# Reviewing a minibinder against a Streptomyces DUF6303 family protein

Target sequence: MSVTIPPVLRAQMALRDNGAWWVYVCADEWPTHTFTRTGRVPTVTERAAALAALGFEPVPGAQWSWSEDAREYGDPSSPVVLITATTVRPLGGAA

Starting binder: SKLEEFKKYLSQKELEKFFFFAIKIKDKVYKNKDKGNSSEVIRIGKYELIIDLDNFQKKPVFEELKKILKEILGSVDDKILDGLISFLIEIISN

A model of the two together, with the target as the first chain:
Amino acid sequence: MSVTIPPVLRAQMALRDNGAWWVYVCADEWPTHTFTRTGRVPTVTERAAALAALGFEPVPGAQWSWSEDAREYGDPSSPVVLITATTVRPLGGAA
Amino acid sequence: SKLEEFKKYLSQKELEKFFFFAIKIKDKVYKNKDKGNSSEVIRIGKYELIIDLDNFQKKPVFEELKKILKEILGSVDDKILDGLISFLIEIISN
């Protein structure tokens, strides 16, 4: 019936210097949700709820992949920055 | 929007690298804004950038960000880099 394929985008969740996390979609207007709790990683359920508030949902079967980098570009002695990412789609885009 | 124009010319990996770089700058800007002041010194790798709201659009800041993004993204066209930097500056300025 329908041959429309909903657009897929990437979402990232990064650790701030103050120890809190924020999750955002790599898209126009950079929709972002800031978690106020510090000291723990937001759960997958909490991330999904934040993404839903932004108008997005993880695609079926999506998993969160983790990466790290130095906070200061080119300075490996600088603090570590943690980031994770997944694939999302706009809410209401499911066929 | 300007990001839609650039997405055609960027791989998904390049777009993710851009946002990873951008979020680190945004965090630094927010940290300085918590102190209620307009002038900011932001360190990006081995570079120090002075971002003053009155001087934010000075050519040296733009050129330094462009150098860094060129290293991060590789052989991305200069027009695309200019657009990404403009997007970044607009977003971090709120």
């Amino acid at each position: 019936m329908s041959v429309t394929i909903p657009p897929v985008l990437r979402a990232q969740m990064a650790l701030r210097d103050n120890g809190a996390w924020w999750v955002y979609v790599c898209a126009d207007e950079w929709p972002t949700h800031t978690f106020t709790r510090t000291g723990r990683v937001p759960t997958v359920t909490e991330r999904a709820a934040a993404l839903a508030a932004l108008g997005f949902e993880p695609v079926p079967g999506a998993q969160w992949s983790w990466s790290e980098d130095a906070r200061e570009y080119g300075d490996p002695s600088s603090p570590v920055v943690l980031i994770t990412a997944t694939t999302v789609r706009p809410l209401g885009g499911a066929a | 929007s300007k990001l839609e124009e650039f997405k055609k010319y960027l791989s998904q990996k390049e777009l993710e690298k851009f946002f990873f770089f951008a979020i680190k700058i945004k965090d630094k800007v927010y940290k300085n804004k918590d102190k209620g002041n307009s002038s900011e010194v932001i360190r990006i790798g081995k570079y120090e950038l002075i971002i003053d709201l009155d001087n934010f659009q000075k050519k040296p800041v733009f050129e330094e960000l462009k150098k860094i993004l060129k290293e991060i993204l590789g052989s991305v066209d200069d027009k695309i880099l200019d657009g990404l930097i403009s997007f970044l500056i607009e977003i971090i300025s709120n």

Every structure and effect on binding described here comes from computation, not experiment.

## p.Phe19Lys

In a word, the prediction for p.Phe19Lys is worse, and by a wide margin. Binder Phe19, in helix 2, rests against target Tyr24, Cys26 and Trp30, a nonpolar patch that probably cannot accommodate a charge. The variant finds no reliable pose, so the starting design remains the running best.

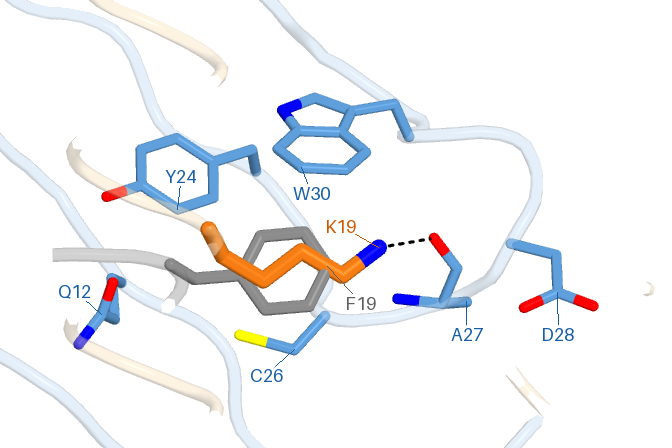
p.Phe19Lys near target Tyr24, Cys26 and Trp30, with the old side chain gray, the new one orange and target residues blue. These views use one predicted model apiece and draw its polar contacts as dashes; the description keeps to bonds found in a majority of the models.

## p.Phe20His, p.Ile91Leu and p.Ser93Lys

Applied to this binder, these replacements are predicted to weaken binding. In helix 2, Phe20 covers target Asp69, Val81 and Ile83, whereas histidine keeps only Ile83. In helix 4, Leu91 still meets target Trp30, and position 93 makes no lasting contact. The pose shifts, and the variant is dropped.

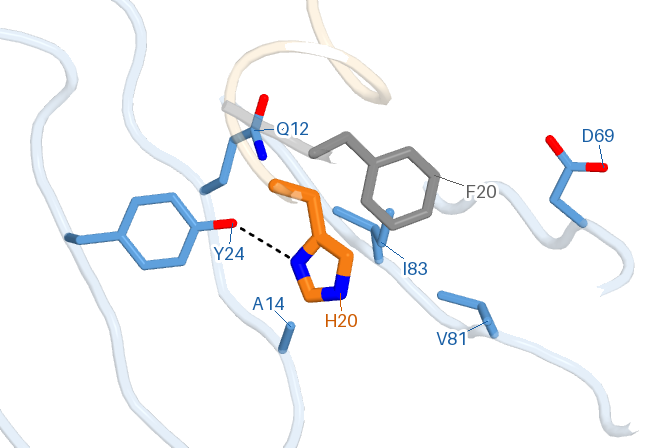
p.Phe20His with target Asp69, Val81 and Ile83.

## p.Gln12Glu, p.Ile23Ser and p.Tyr47Asp

Quick pass on this trio: it seems to help predicted binding. Ser23, in helix 2, keeps isoleucine's contacts with target Trp22, Tyr24 and Trp30 and adds a hydrogen bond to Tyr24. Position 12 still lies against target Arg10, while position 47, in strand 2, stays off the interface. The new bond may contribute, but all three replacements enter the running best together.

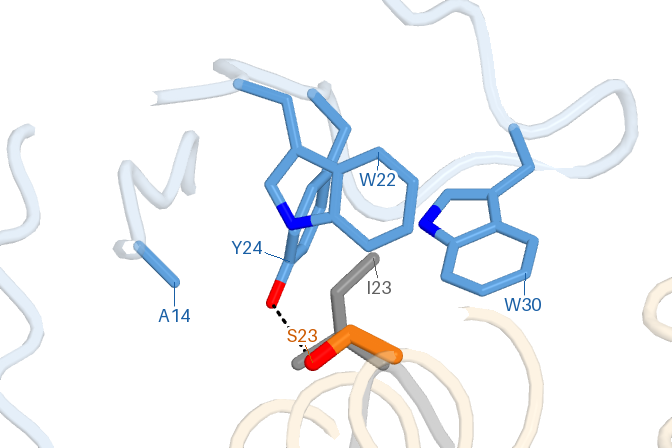
p.Ile23Ser among target Trp22, Tyr24 and Trp30.

## p.Glu16Trp, p.Asp27Lys and p.Ile44Tyr

The predicted verdict here is much worse, with no dependable pose. Two helix 2 salt bridges lose their acids: Glu16 to target Arg10, and Asp27 to target Arg16, which lysine would probably repel. Ile44, in strand 1, had no steady target contact. The variant is discarded.

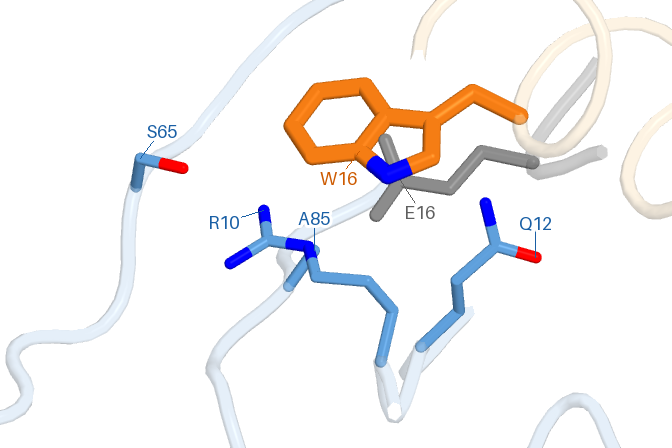
p.Glu16Trp, overlaid on the earlier pose, near target Arg10 and Gln12.

## p.Glu16Trp, p.Phe20Val and p.Asp27Asn

Together, these replacements are expected to be detrimental to binding. Trp16 spreads over target Arg10, Ser67, Ile83 and Ala85, Val20 loses target Val81, and Asn27 hydrogen-bonds to target Asp17. Both arginine salt bridges disappear, and the added packing apparently does not compensate. The running best stands.

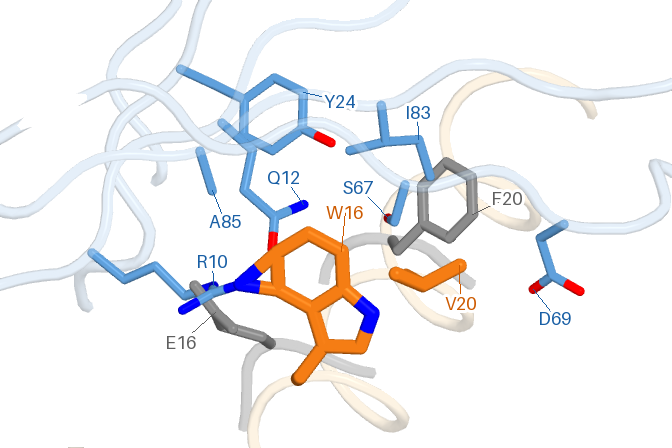
p.Glu16Trp and p.Phe20Val with target Arg10, Ser67, Asp69 and Ile83.

## p.Glu16Asp

At a glance, p.Glu16Asp helps modelled binding. The shorter acid keeps the salt bridge to target Arg10 and the hydrogen bond to target Gln12. Binder Glu12 now also pairs with Arg10, although binder Lys28 loses its bridge to target Glu72. Aspartate may seat the helix more favorably, and it is carried forward.

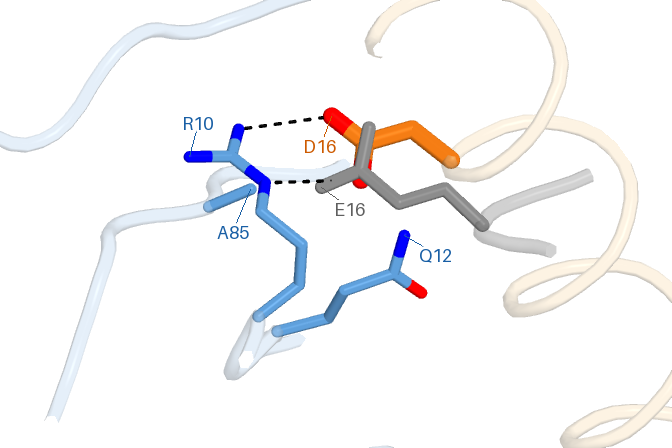
p.Glu16Asp beside target Arg10 and Gln12.

## p.Asp16Glu, p.Phe20His and p.Asn37Ser

Summed up, the computed outcome is worse. Glu16 still bridges to target Arg10, but this undoes the preceding gain. His20 contacts target Asp69 and Ile83, giving up Gln12, Ala14 and Val81, and loop position 37 stays clear of the target. None of the three is kept.

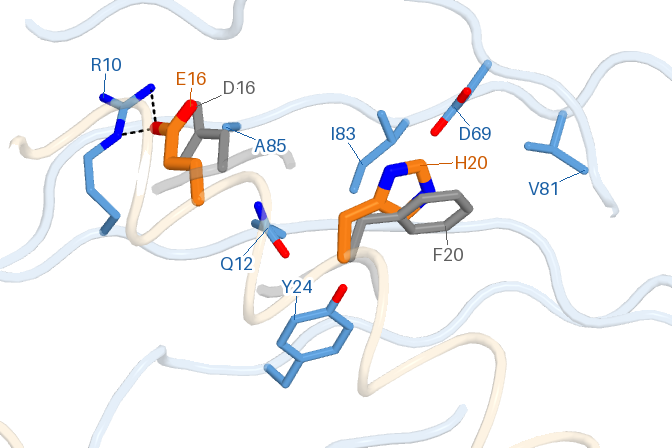
p.Phe20His and p.Asp16Glu with target Arg10, Asp69 and Ile83.

## p.Phe20His

Applied alone, p.Phe20His is predicted to be roughly neutral for binding. Histidine trades packing on target Ala14 and Val81 for a hydrogen bond to target Asp69, retaining Ile83. This suggests that the previous variant suffered mainly from the return to Glu16. The running best keeps Phe20.

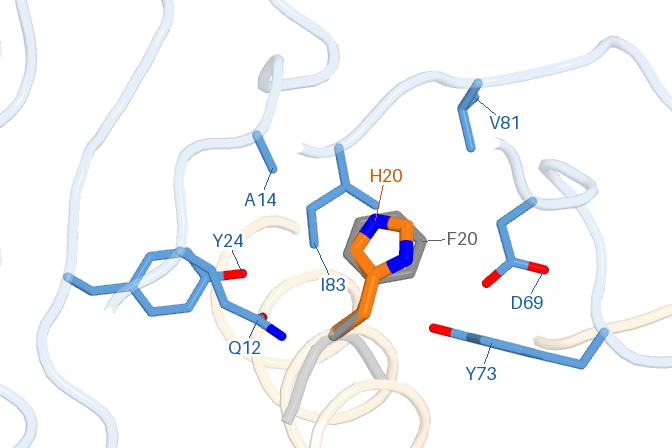
p.Phe20His among target Ala14, Asp69, Val81 and Ile83.

## p.Phe19Met, p.Phe21Tyr and p.Lys26Ala

A quick look at this set finds predicted binding about unchanged. Met19 keeps target Cys26 and Trp30 and extends to Arg10, Ala11, Gln12 and Tyr24. Tyr21 stays on target Tyr73 and adds a hydrogen bond to target Asp69. Ala26 loses lysine's contacts with target Trp22 and Trp30. Gains and losses may cancel, and the variant is set aside.

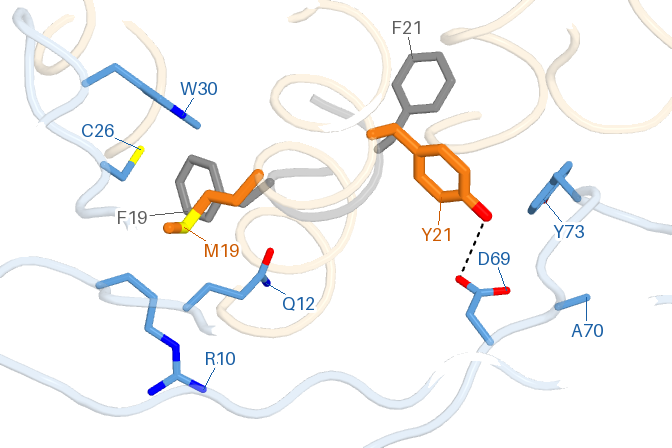
p.Phe19Met and p.Phe21Tyr with target Cys26, Trp30, Asp69 and Tyr73.

## p.Glu12Leu, p.Phe20Val and p.Lys26Arg

If I had to put the prediction in one word, it would be better. Arg26 keeps both target tryptophans and reaches on to hydrogen-bond with target Thr32. Leu12 lies against target Arg10 without the salt bridge, and Val20 retains only target Ile83. Nearby, binder Ser23 gains a hydrogen bond to target Trp22, and binder Lys24 a salt bridge to target Asp69. No replacement can be credited alone, and the variant becomes the running best.

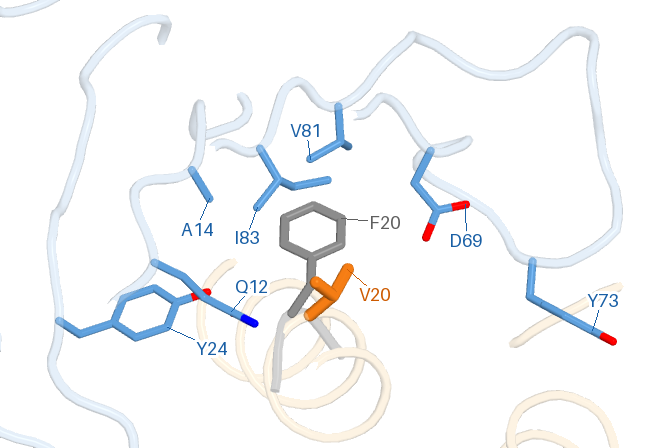
p.Phe20Val near target Ala14, Val81 and Ile83.

## p.Tyr30Leu

In this binder, p.Tyr30Leu is expected to make little difference to binding. Both side chains lean on target Trp22 from helix 2, so nonpolar bulk seems sufficient without a ring. Tyr30 stays.

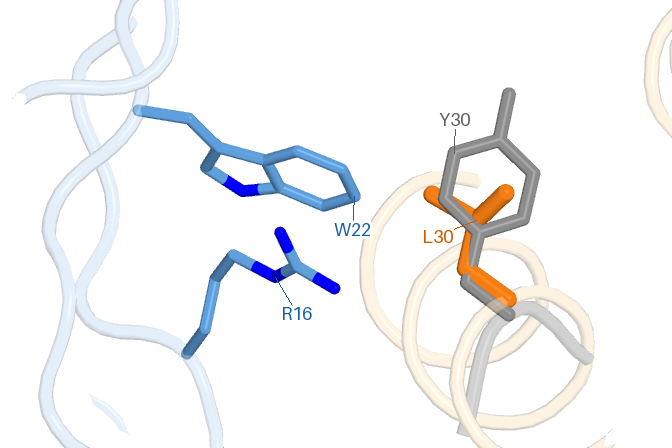
p.Tyr30Leu beside target Arg16 and Trp22.

## p.Ala22Lys

Quick pass on p.Ala22Lys: it seems to hurt predicted binding badly. Lysine still touches target Trp30, as alanine does, but binder Arg43 loses its contacts with target Glu72 and Asp75, including a salt bridge. A long, charged side chain may disturb how helix 2 sits, though the local contacts do not explain so large a loss. Ala22 is retained.

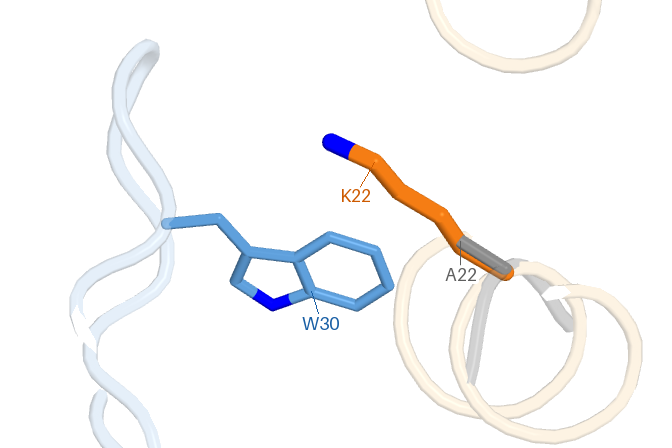
p.Ala22Lys next to target Trp30.

## p.Lys24Phe

The short verdict on p.Lys24Phe is far worse predicted binding. Lys24 forms a salt bridge with target Asp69, hydrogen-bonds to the backbone of target Ala70 and lies along target Arg71. Phenylalanine makes none of these contacts, the pose moves, and binder Asp16 loses its bridge to target Arg10. Lys24 looks like an anchor and is kept.

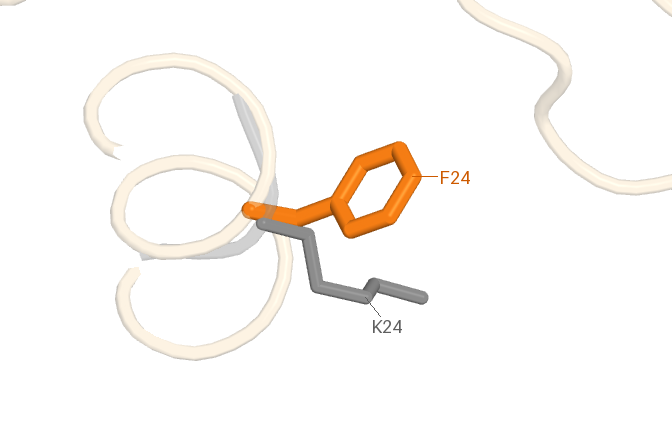
p.Lys24Phe, with the old binder overlaid on the new pose and no target residue near enough to draw.

## p.Leu3Val, p.Asp27Ser and p.Ile91Tyr

This combination is predicted to be severely detrimental to binding, leaving no trustworthy pose. In the running best, helix 1's Leu3 meets target Ala27 and Asp28, Asp27 pairs with target Arg16, and Ile91 touches target Trp30. Losing the acid is one plausible cause, but the effects cannot be separated. The variant is dropped.

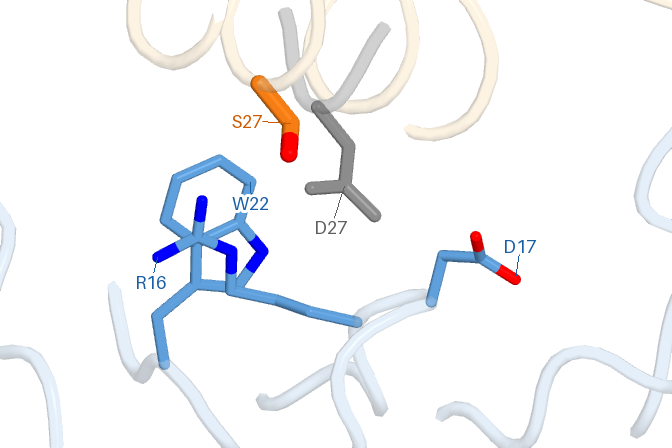
p.Asp27Ser, overlaid on the earlier pose, with target Arg16, Asp17 and Trp22.

## p.Leu3Tyr, p.Tyr30Asp and p.Gly45Ala

On a quick reading, these replacements sharply hurt modelled binding, again without a credible pose. Tyr3 adds bulk beside target Ala27, and Asp30 puts a charge against target Trp22, where tyrosine and leucine both fit. Loop residue Gly45 only grazes target Glu72 and Tyr73. Any of the three could be responsible, and none is adopted.

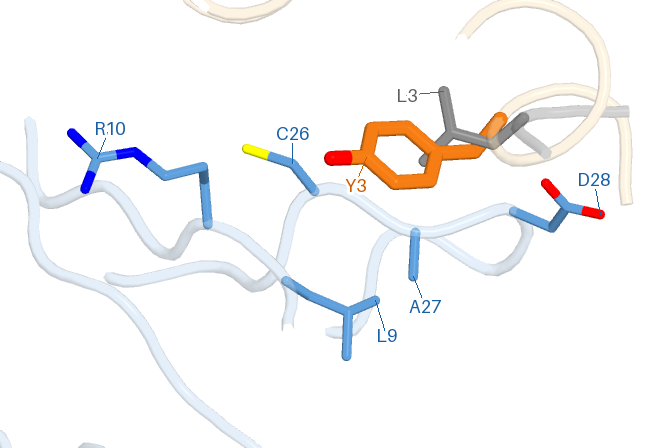
p.Leu3Tyr, overlaid on the earlier pose, near target Cys26, Ala27 and Asp28.

## p.Lys24Ala, p.Lys31Arg and p.Ile72Leu

In brief, the prediction is much worse. Ala24 loses all of lysine's target contacts, Arg31 fails to keep the salt bridge to target Asp17, and helix 3's Leu72 only brushes target Tyr73, where isoleucine packs. The pose shifts, as with p.Lys24Phe, which points to the missing Lys24 as a likely contributor. The running best is unchanged.

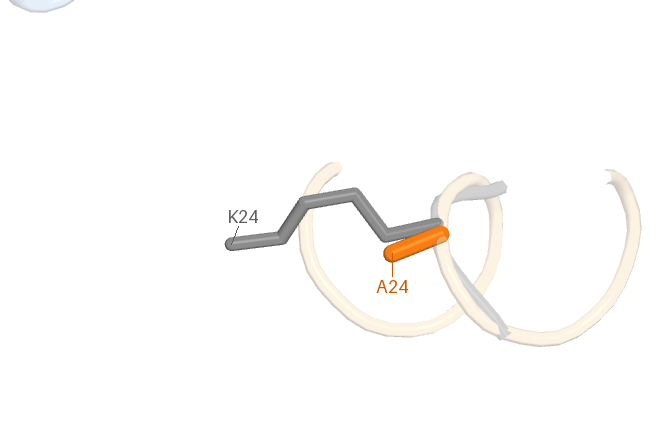
p.Lys24Ala, with the old binder overlaid on the new pose and no target residue within drawing range.

## The resulting design and what the target wants

The overall best is the variant that introduces p.Glu12Leu, p.Phe20Val and p.Lys26Arg, inheriting p.Glu16Asp, p.Ile23Ser and p.Tyr47Asp. It is predicted to bind far better than the start, with a confidently modelled interface.

Final binder: SKLEEFKKYLSLKELDKFFVFASKIRDKVYKNKDKGNSSEVIRIGKDELIIDLDNFQKKPVFEELKKILKEILGSVDDKILDGLISFLIEIISN

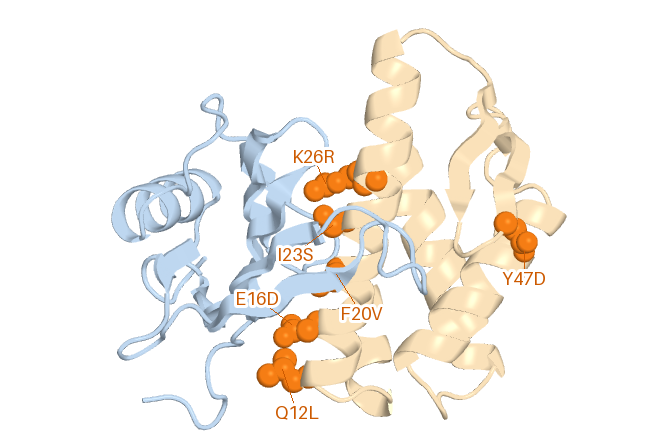
The final complex, with the target pale blue, the binder pale orange and side chains that differ from the start as orange spheres.

The predictions favor a binder whose helix 2 carries the interface, with charges matched to the target's: aspartate at 16 for target Arg10, lysine at 24 for target Asp69, and probably aspartate at 27 for target Arg16. Around the target's aromatic patch of Trp22, Tyr24 and Trp30, they favor a large nonpolar residue at 19, alanine at 22, and tyrosine or leucine at 30. Hydrogen-bonding Ser23 and Arg26 suit this patch too, though neither is tested alone. Position 20, over target Ile83, is comparatively tolerant. Binder Leu3, Arg43, Ile72 and Ile91 supply flanking contacts.

The predictions argue against lysine at 19 or 22, removing Lys24, and giving up the acids at 16 and 27.